Antibody design against a bacterial thioredoxin family protein

This site on a thioredoxin family protein from a Betaproteobacteria bacterium mixes acidic and basic side chains with exposed backbone and a few hydrophobic residues. An antibody Fv that covers it must make up for the water stripped from those polar groups. The structures and outcomes described here all come from computational prediction of the interface, and none is measured.

Target sequence: MSADSRAPLSHVASAAELDALIAAPRPLLLTFTGPKCIICRQLAPMLNVVVQEHGDALASAKVDAEALTDLSERYEIRSLPTTMIIRDGKVADRITGFATAGKLREWIAQHAFS

Starting antibody: VH: EVQLVQSGPELKKPGASVKVSCKASGYGGFTLAVNWVRQAPGQGLEWMGWIWVDSGRPTYADDFKGRFVFSLDTSVSTAYLQISSLKAEDTAVYYCERDYDVDNWGQGTLVTVSS VL: DIQVTQSPSSLSASVGDRVTITCITSTDISTNLNWYQQKPGKVPKLLISGASTLQPGVPSRFSGSGSGTDFTLTISSLQPEDVATYYCLQDYSKPLTFGQGTKVEIK

Here is the predicted structure of the unmutated complex.
Amino acid sequence: MSADSRAPLSHVASAAELDALIAAPRPLLLTFTGPKCIICRQLAPMLNVVVQEHGDALASAKVDAEALTDLSERYEIRSLPTTMIIRDGKVADRITGFATAGKLREWIAQHAFS
Amino acid sequence: EVQLVQSGPELKKPGASVKVSCKASGYGGFTLAVNWVRQAPGQGLEWMGWIWVDSGRPTYADDFKGRFVFSLDTSVSTAYLQISSLKAEDTAVYYCERDYDVDNWGQGTLVTVSS
Amino acid sequence: DIQVTQSPSSLSASVGDRVTITCITSTDISTNLNWYQQKPGKVPKLLISGASTLQPGVPSRFSGSGSGTDFTLTISSLQPEDVATYYCLQDYSKPLTFGQGTKVEIK
């Protein structure tokens, strides 16, 4: 079963799809992943928890960094996972590596909603 | 498993040029960006810049703009560092590095510039 | 450019000692700091990414903490194989900048 079937975070299919999410008036939680990334697999359940908690107040998406290399270059993704908050069309902050749901919750409050 | 294998050591005179190669072998080849890092003898690590694999677009740190050129040949999964007009202070080990999903470093290439 | 100040420049400790290395950045970089180990004659190896994410295969005696401008690498019980120079790297913005390194020795 695909990870993006009925999941809170769906893969974007294109830069145009991402641009549409960024244009919306709500903050976006965006994560760059890859299929062989061990730390990405550890992070995914933490992201799912915080996305579910925020409902419609927070948009969310993930990007396969190898499939959409133009996006990986646009955001200068050198390592996986990289997670960012996009607010008002701009990157408000970014982090790399694993974070617990608790840390993500604090980080989202600080950069998406304050 | 990706391995980065660099060309062998180089002994050069001031004013010469050198081209260091960095070949990605094994699963996946290069993805995202290839970083170049310099380490002069007995000194620390210094980021030189990176080159994006898909676009071939380089970025250089200020101290490396000019005589240092990054390039790629994706047909053989190889990144290159060319240094022109070599100076004695270019003596260093030069590393290629990739940190996609697992951090990988080449073994380093010692370039020695002496008269 | 973001300045990264690493301290101490060197230290000598006994096997089993707790070792602490710090990096301080000139501006808030969130958690975008990595720690590398370079053993004598070897290439650098990533230990910790994103301030606190221990890389696969790295012994659990290594840990990282901090956010903002103050970051710490801790070795809870120093072992002989931990003799190395340790570097932090900020990768929040270009140019990427390394700390100057901390040489760790056994006395």

HC and LC mark the antibody's heavy and light chains, and unmarked residues belong to the target. Numbering is sequential along each chain. Each design is made from, and compared with, the best design so far.

1. The edit is HC alanine 33 to proline, at a CDR-H1 position with no steady target contact. It is predicted to be very harmful and is dropped. The proline grazes Ile77 and LC Tyr36 gains a hydrogen bond to Arg78, while HC Tyr100 loses its bond to Glu66. The rigid ring may shift nearby loops in this sequence context.

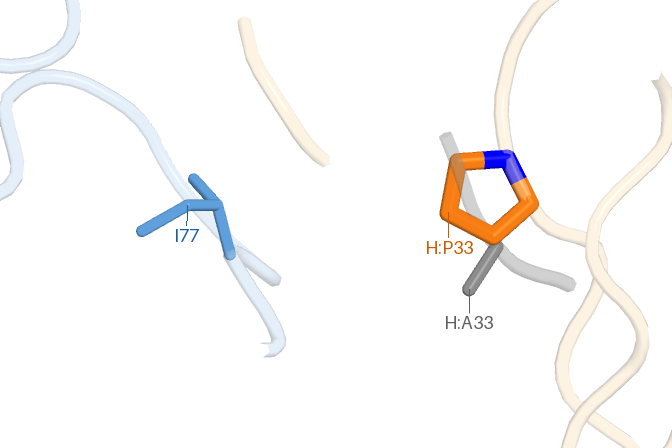
HC alanine 33 to proline beside target Ile77, with the old side chain gray, the new one orange and the target blue. Dashes in these pictures mark polar contacts in a single prediction; the description keeps to bonds found in a majority of the models.

2. Two CDR-L3 edits come together: LC aspartate 91 to glutamate and LC tyrosine 92 to lysine. The aspartate forms a salt bridge with Arg78; the tyrosine hydrogen-bonds to Asp93 and rests against Arg94. The pair is predicted to boost binding and is carried forward. The glutamate keeps the bridge, and the lysine just reaches Asp93. A longer acid or a positive charge near Asp93 could help, but their effects are not separated.

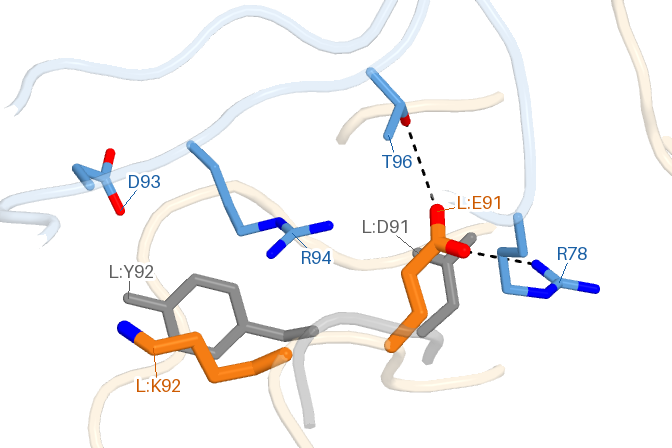
LC aspartate 91 to glutamate and LC tyrosine 92 to lysine, with target Arg78, Asp93 and Arg94.

3. HC alanine 33 to proline returns, alongside HC tryptophan 52 to phenylalanine in CDR-H2. The alanine has no steady contact, while the tryptophan covers Ser72, Glu73, Glu76 and Ile77. This design is predicted to bind better, and both edits are kept. The phenylalanine retains Glu73 and Glu76, the proline meets Arg78, and HC Asn35 and LC Tyr36 hydrogen-bond to that arginine. The smaller aromatic ring may make room for proline, although the light chain also differs from design 1.

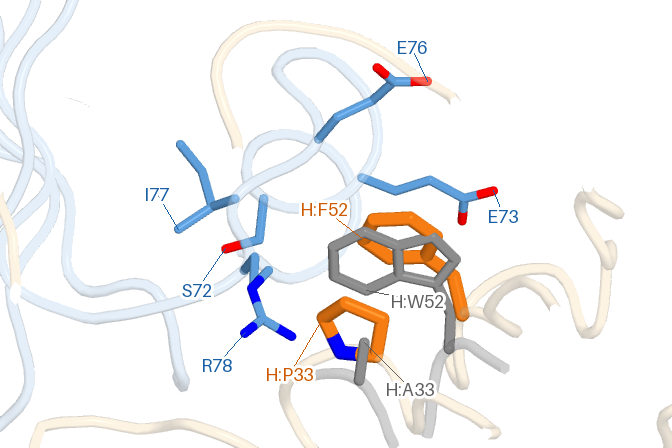
HC tryptophan 52 to phenylalanine and HC alanine 33 to proline, with target Glu73, Glu76 and Arg78.

4. HC aspartate 99 to isoleucine replaces a CDR-H3 residue lying against Ser79. The edit is predicted to be harmless but brings no gain and is not kept. Isoleucine preserves that contact, suggesting that it needs no charge.

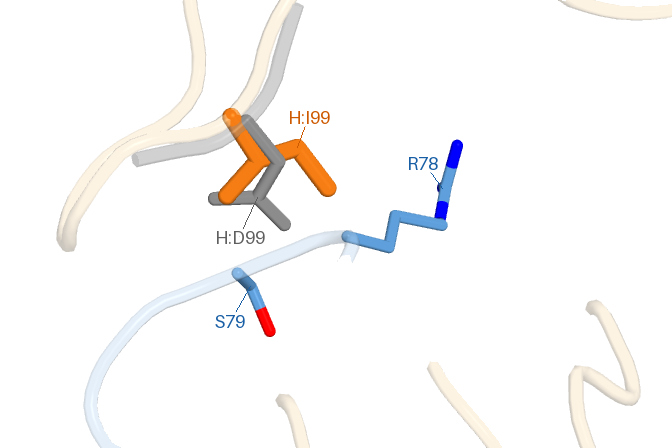
HC aspartate 99 to isoleucine, with target Arg78 and Ser79.

5. LC leucine 89 to glutamine alters a CDR-L3 residue that brushes Arg78. It is predicted to diminish binding, so leucine stays. Glutamine makes no steady target contact, and HC Asn35 loses its hydrogen bond to Arg78. The leucine may help shape the pocket around the arginine.

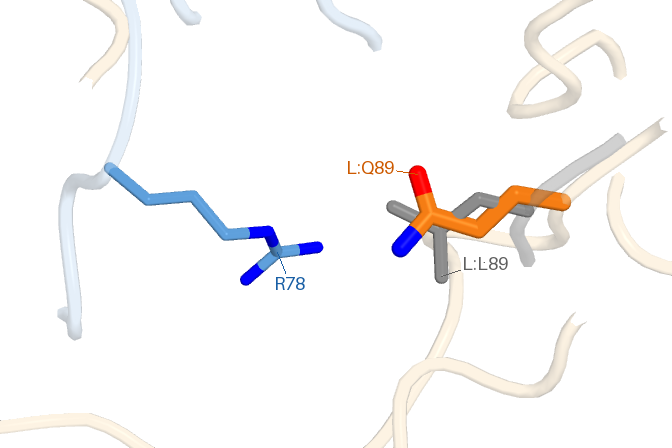
LC leucine 89 to glutamine, with target Arg78.

6. HC tyrosine 27 to arginine removes a CDR-H1 ring that leans on Lys36 and hydrogen-bonds to Glu66. Predicted binding is about the same, and tyrosine is retained. The arginine puts a positive charge near Lys36, while HC Asp101 gains contact with that lysine, perhaps offsetting the repulsion.

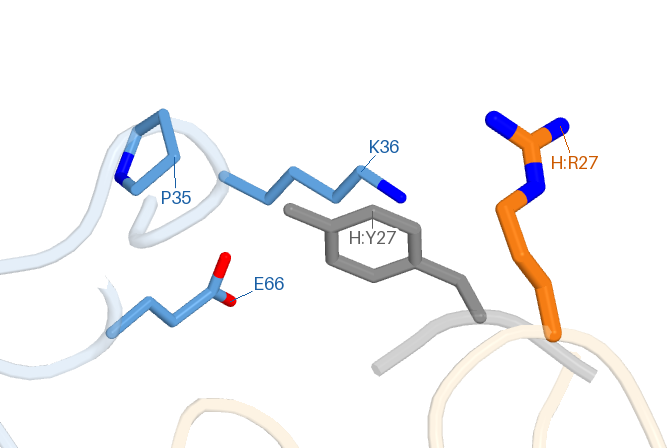
HC tyrosine 27 to arginine, with target Pro35, Lys36 and Glu66.

7. HC proline 33 to alanine is paired with HC aspartate 54 to lysine in CDR-H2. The proline touches Arg78; the aspartate hydrogen-bonds to Thr69 but sits near the similarly charged Glu73. Together they are predicted to be neutral, and neither is adopted. Alanine loses the Arg78 contact, lysine only skims Thr69 and Glu73, and HC Asp99 gains a salt bridge to Arg78. Better electrostatics may balance the lost packing.

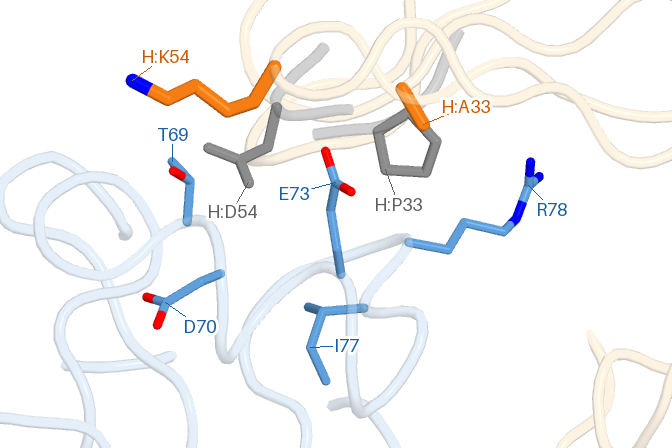
HC aspartate 54 to lysine and HC proline 33 to alanine, with target Thr69, Glu73 and Arg78.

8. HC aspartate 54 to glutamine and HC serine 55 to leucine replace CDR-H2 residues that hydrogen-bond to Thr69 and Glu73, respectively. The design is predicted to bind far worse and is discarded. Both new side chains touch the same partners without those bonds, and HC Tyr100 loses its backbone bond to Leu80. Packing alone seems a poor substitute on this polar helix.

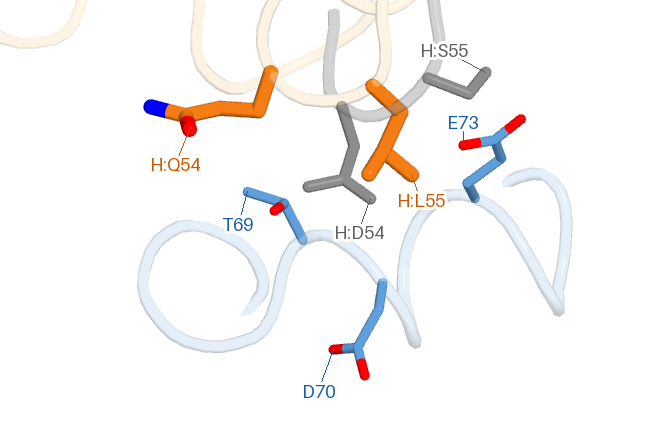
HC aspartate 54 to glutamine and HC serine 55 to leucine, with target Thr69, Asp70 and Glu73.

9. HC phenylalanine 52 to valine accompanies LC threonine 53 to isoleucine in CDR-L2. The ring lies on Glu73 and Glu76, and the threonine hydrogen-bonds to the Phe98 backbone. The pair is predicted to diminish binding sharply and is dropped. No reliable binding pose emerges, so the new contacts are unknown. Losing the ring, the hydroxyl or both could be responsible.

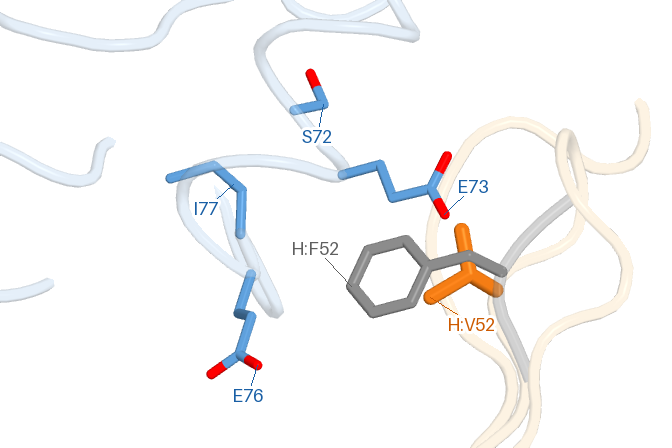
HC phenylalanine 52 to valine, with target Ser72, Glu73, Glu76 and Ile77.

10. The edits are HC aspartate 99 to threonine and, in CDR-L2, LC serine 52 to glutamine. The aspartate contacts Ser79, and the serine grazes Lys103. Predicted binding hardly moves, so the best design so far stands. Each replacement repeats the old contact, which probably explains the tolerance.

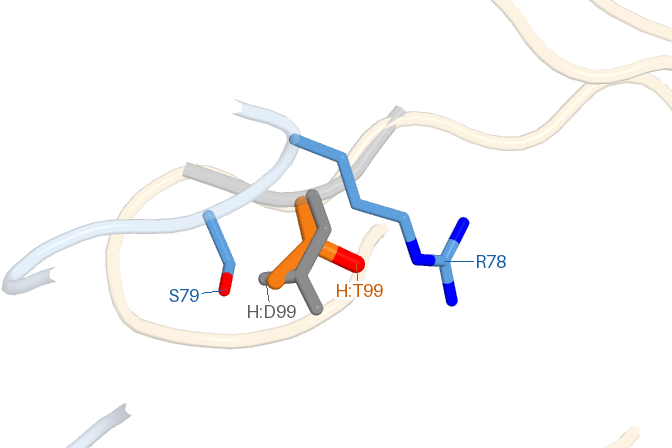
HC aspartate 99 to threonine, with target Arg78 and Ser79.

11. HC leucine 32 to asparagine in CDR-H1 joins HC serine 55 to glycine. The leucine sits against Ser79 and Leu80, and the serine bonds to Glu73. The combination is predicted to be very harmful and is not kept. Asparagine finds no steady partner, glycine scarcely reaches Glu73, and HC Pro33 leaves Arg78. Lost hydrophobic packing and lost hydrogen bonding may both contribute.

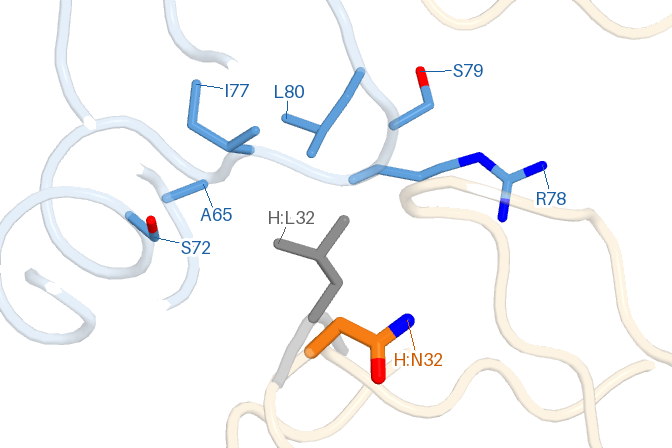
HC leucine 32 to asparagine, with target Ile77, Arg78, Ser79 and Leu80.

12. HC phenylalanine 52 to tyrosine and HC serine 55 to threonine enlarge the ring over Glu73 and Glu76 and the residue bonded to Glu73. This design is predicted to bind worse and is set aside. The old contacts persist, tyrosine adds a hydrogen bond to the Ile77 backbone, and threonine adds packing against Glu73. These contacts do not explain the loss.

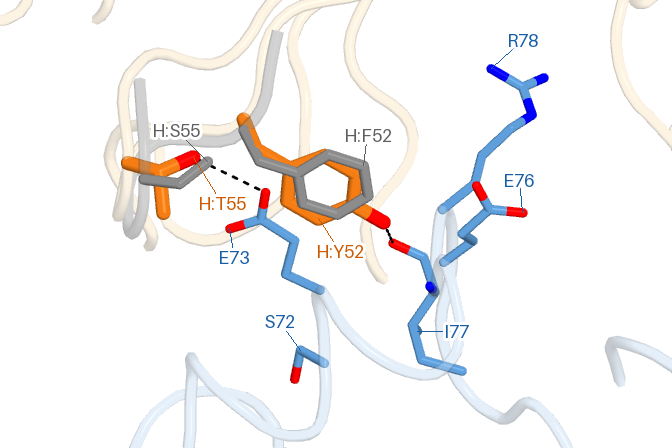
HC phenylalanine 52 to tyrosine and HC serine 55 to threonine, with target Glu73, Glu76 and Ile77.

13. HC asparagine 35 to histidine in CDR-H1 and HC serine 55 to arginine replace hydrogen-bond partners of Arg78 and Glu73, respectively. Much weaker binding is predicted, and both edits are dropped. Histidine still bonds to Arg78, but HC Glu97 loses its salt bridge there and LC Tyr36 its hydrogen bond. HC Arg55 only brushes Glu73, despite their opposite charges. Crowding around Arg78 and the missing Glu73 bond are both plausible causes.

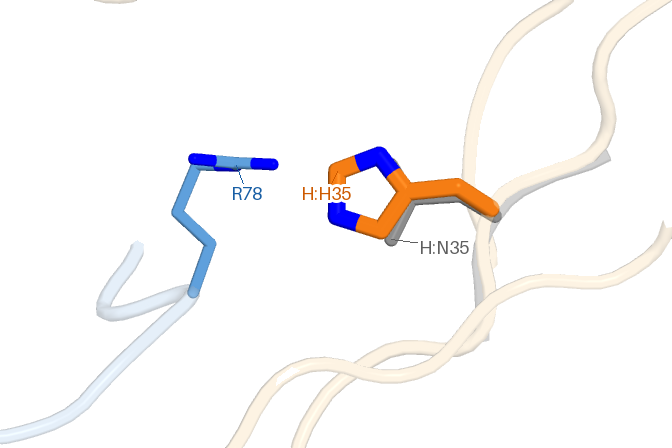
HC asparagine 35 to histidine, with target Arg78.

14. HC proline 33 to leucine exchanges a ring that rests on Arg78 for a branched chain. It is predicted to be harmless, though no better, and proline stays. Leucine also packs against Arg78, which may compensate for losses elsewhere, including the HC Asn35 bond to that arginine.

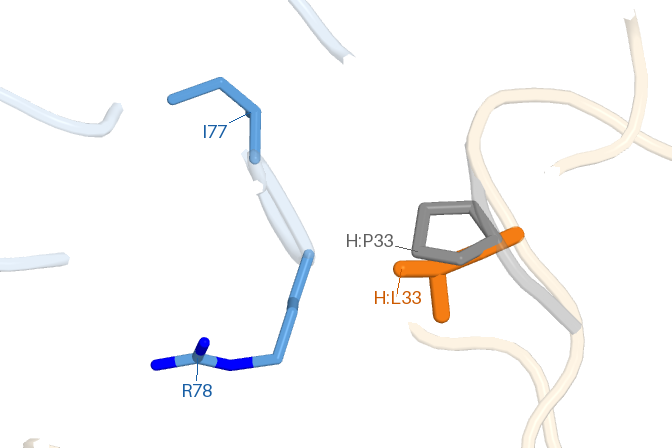
HC proline 33 to leucine, with target Ile77 and Arg78.

15. HC aspartate 99 to proline revisits the residue beside Ser79. The edit is predicted to diminish binding greatly and is discarded. Proline contacts Arg78 instead, while HC Thr31 loses Glu66 and HC Leu32 loses Ser79 and Leu80. Since isoleucine and threonine are tolerated here, backbone constraint is a likelier cause than lost charge.

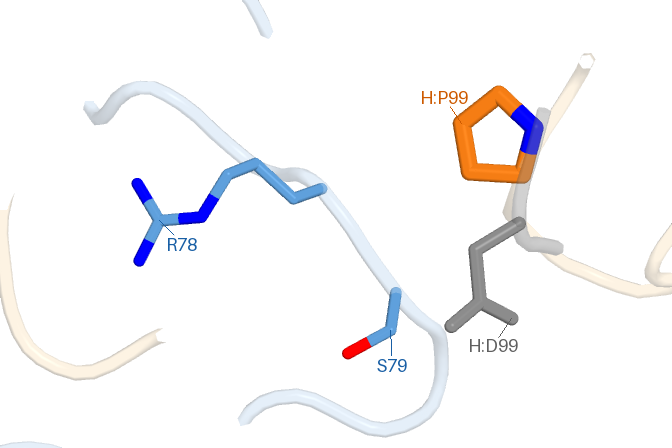
HC aspartate 99 to proline, with target Arg78 and Ser79.

16. HC valine 53 to arginine changes a CDR-H2 residue with no steady target contact. The edit is predicted to be helpful and is kept. Arginine lightly touches Thr69, and HC Leu32 trades Ser79 for Ile77. Positive charge may suit the acidic helix carrying Asp70 and Glu73, but the contacts give no clear explanation.

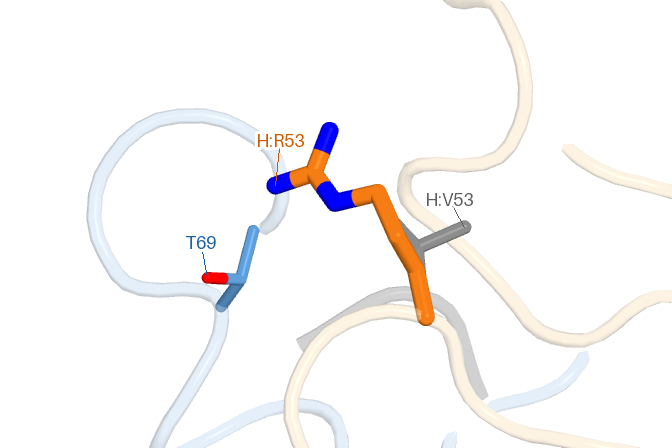
HC valine 53 to arginine, with target Thr69.

Design 16 is the overall best. It carries HC Pro33, HC Phe52, HC Arg53, LC Glu91 and LC Lys92, and is predicted to bind far better than the start, with a confidently modelled interface.

Final antibody: VH: EVQLVQSGPELKKPGASVKVSCKASGYGGFTLPVNWVRQAPGQGLEWMGWIFRDSGRPTYADDFKGRFVFSLDTSVSTAYLQISSLKAEDTAVYYCERDYDVDNWGQGTLVTVSS VL: DIQVTQSPSSLSASVGDRVTITCITSTDISTNLNWYQQKPGKVPKLLISGASTLQPGVPSRFSGSGSGTDFTLTISSLQPEDVATYYCLQEKSKPLTFGQGTKVEIK

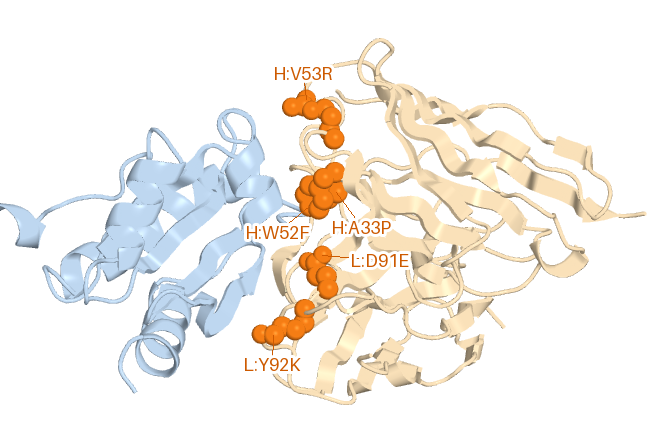
The whole final complex, with the target pale blue, the antibody pale orange and side chains that differ from the start as orange spheres.

The predictions favor a binder that surrounds target Arg78 with acids at HC 97 and LC 91, hydrogen-bond partners at HC Asn35 and LC Tyr36, and nonpolar packing from HC Pro33, HC Trp50 and LC Leu96. Lysines at LC 92 and LC 94 pair with Asp93 and Glu76, while HC Tyr100 and LC Thr53 bond to exposed target backbone.

Along the acidic helix, the favored combination is phenylalanine at HC 52, arginine at HC 53 and a small hydrogen-bonding serine at HC 55. Every design replacing that serine is predicted to bind worse, although each includes another edit. HC 27 tolerates arginine, and HC 99 needs no charge.

The predictions argue against proline at HC 99, glutamine at LC 89, and combinations that disturb the partners of Arg78 or strip hydrogen bonds from Thr69 and Glu73. Proline at HC 33 is favored only in company with other edits, so it should be judged together with its neighbours.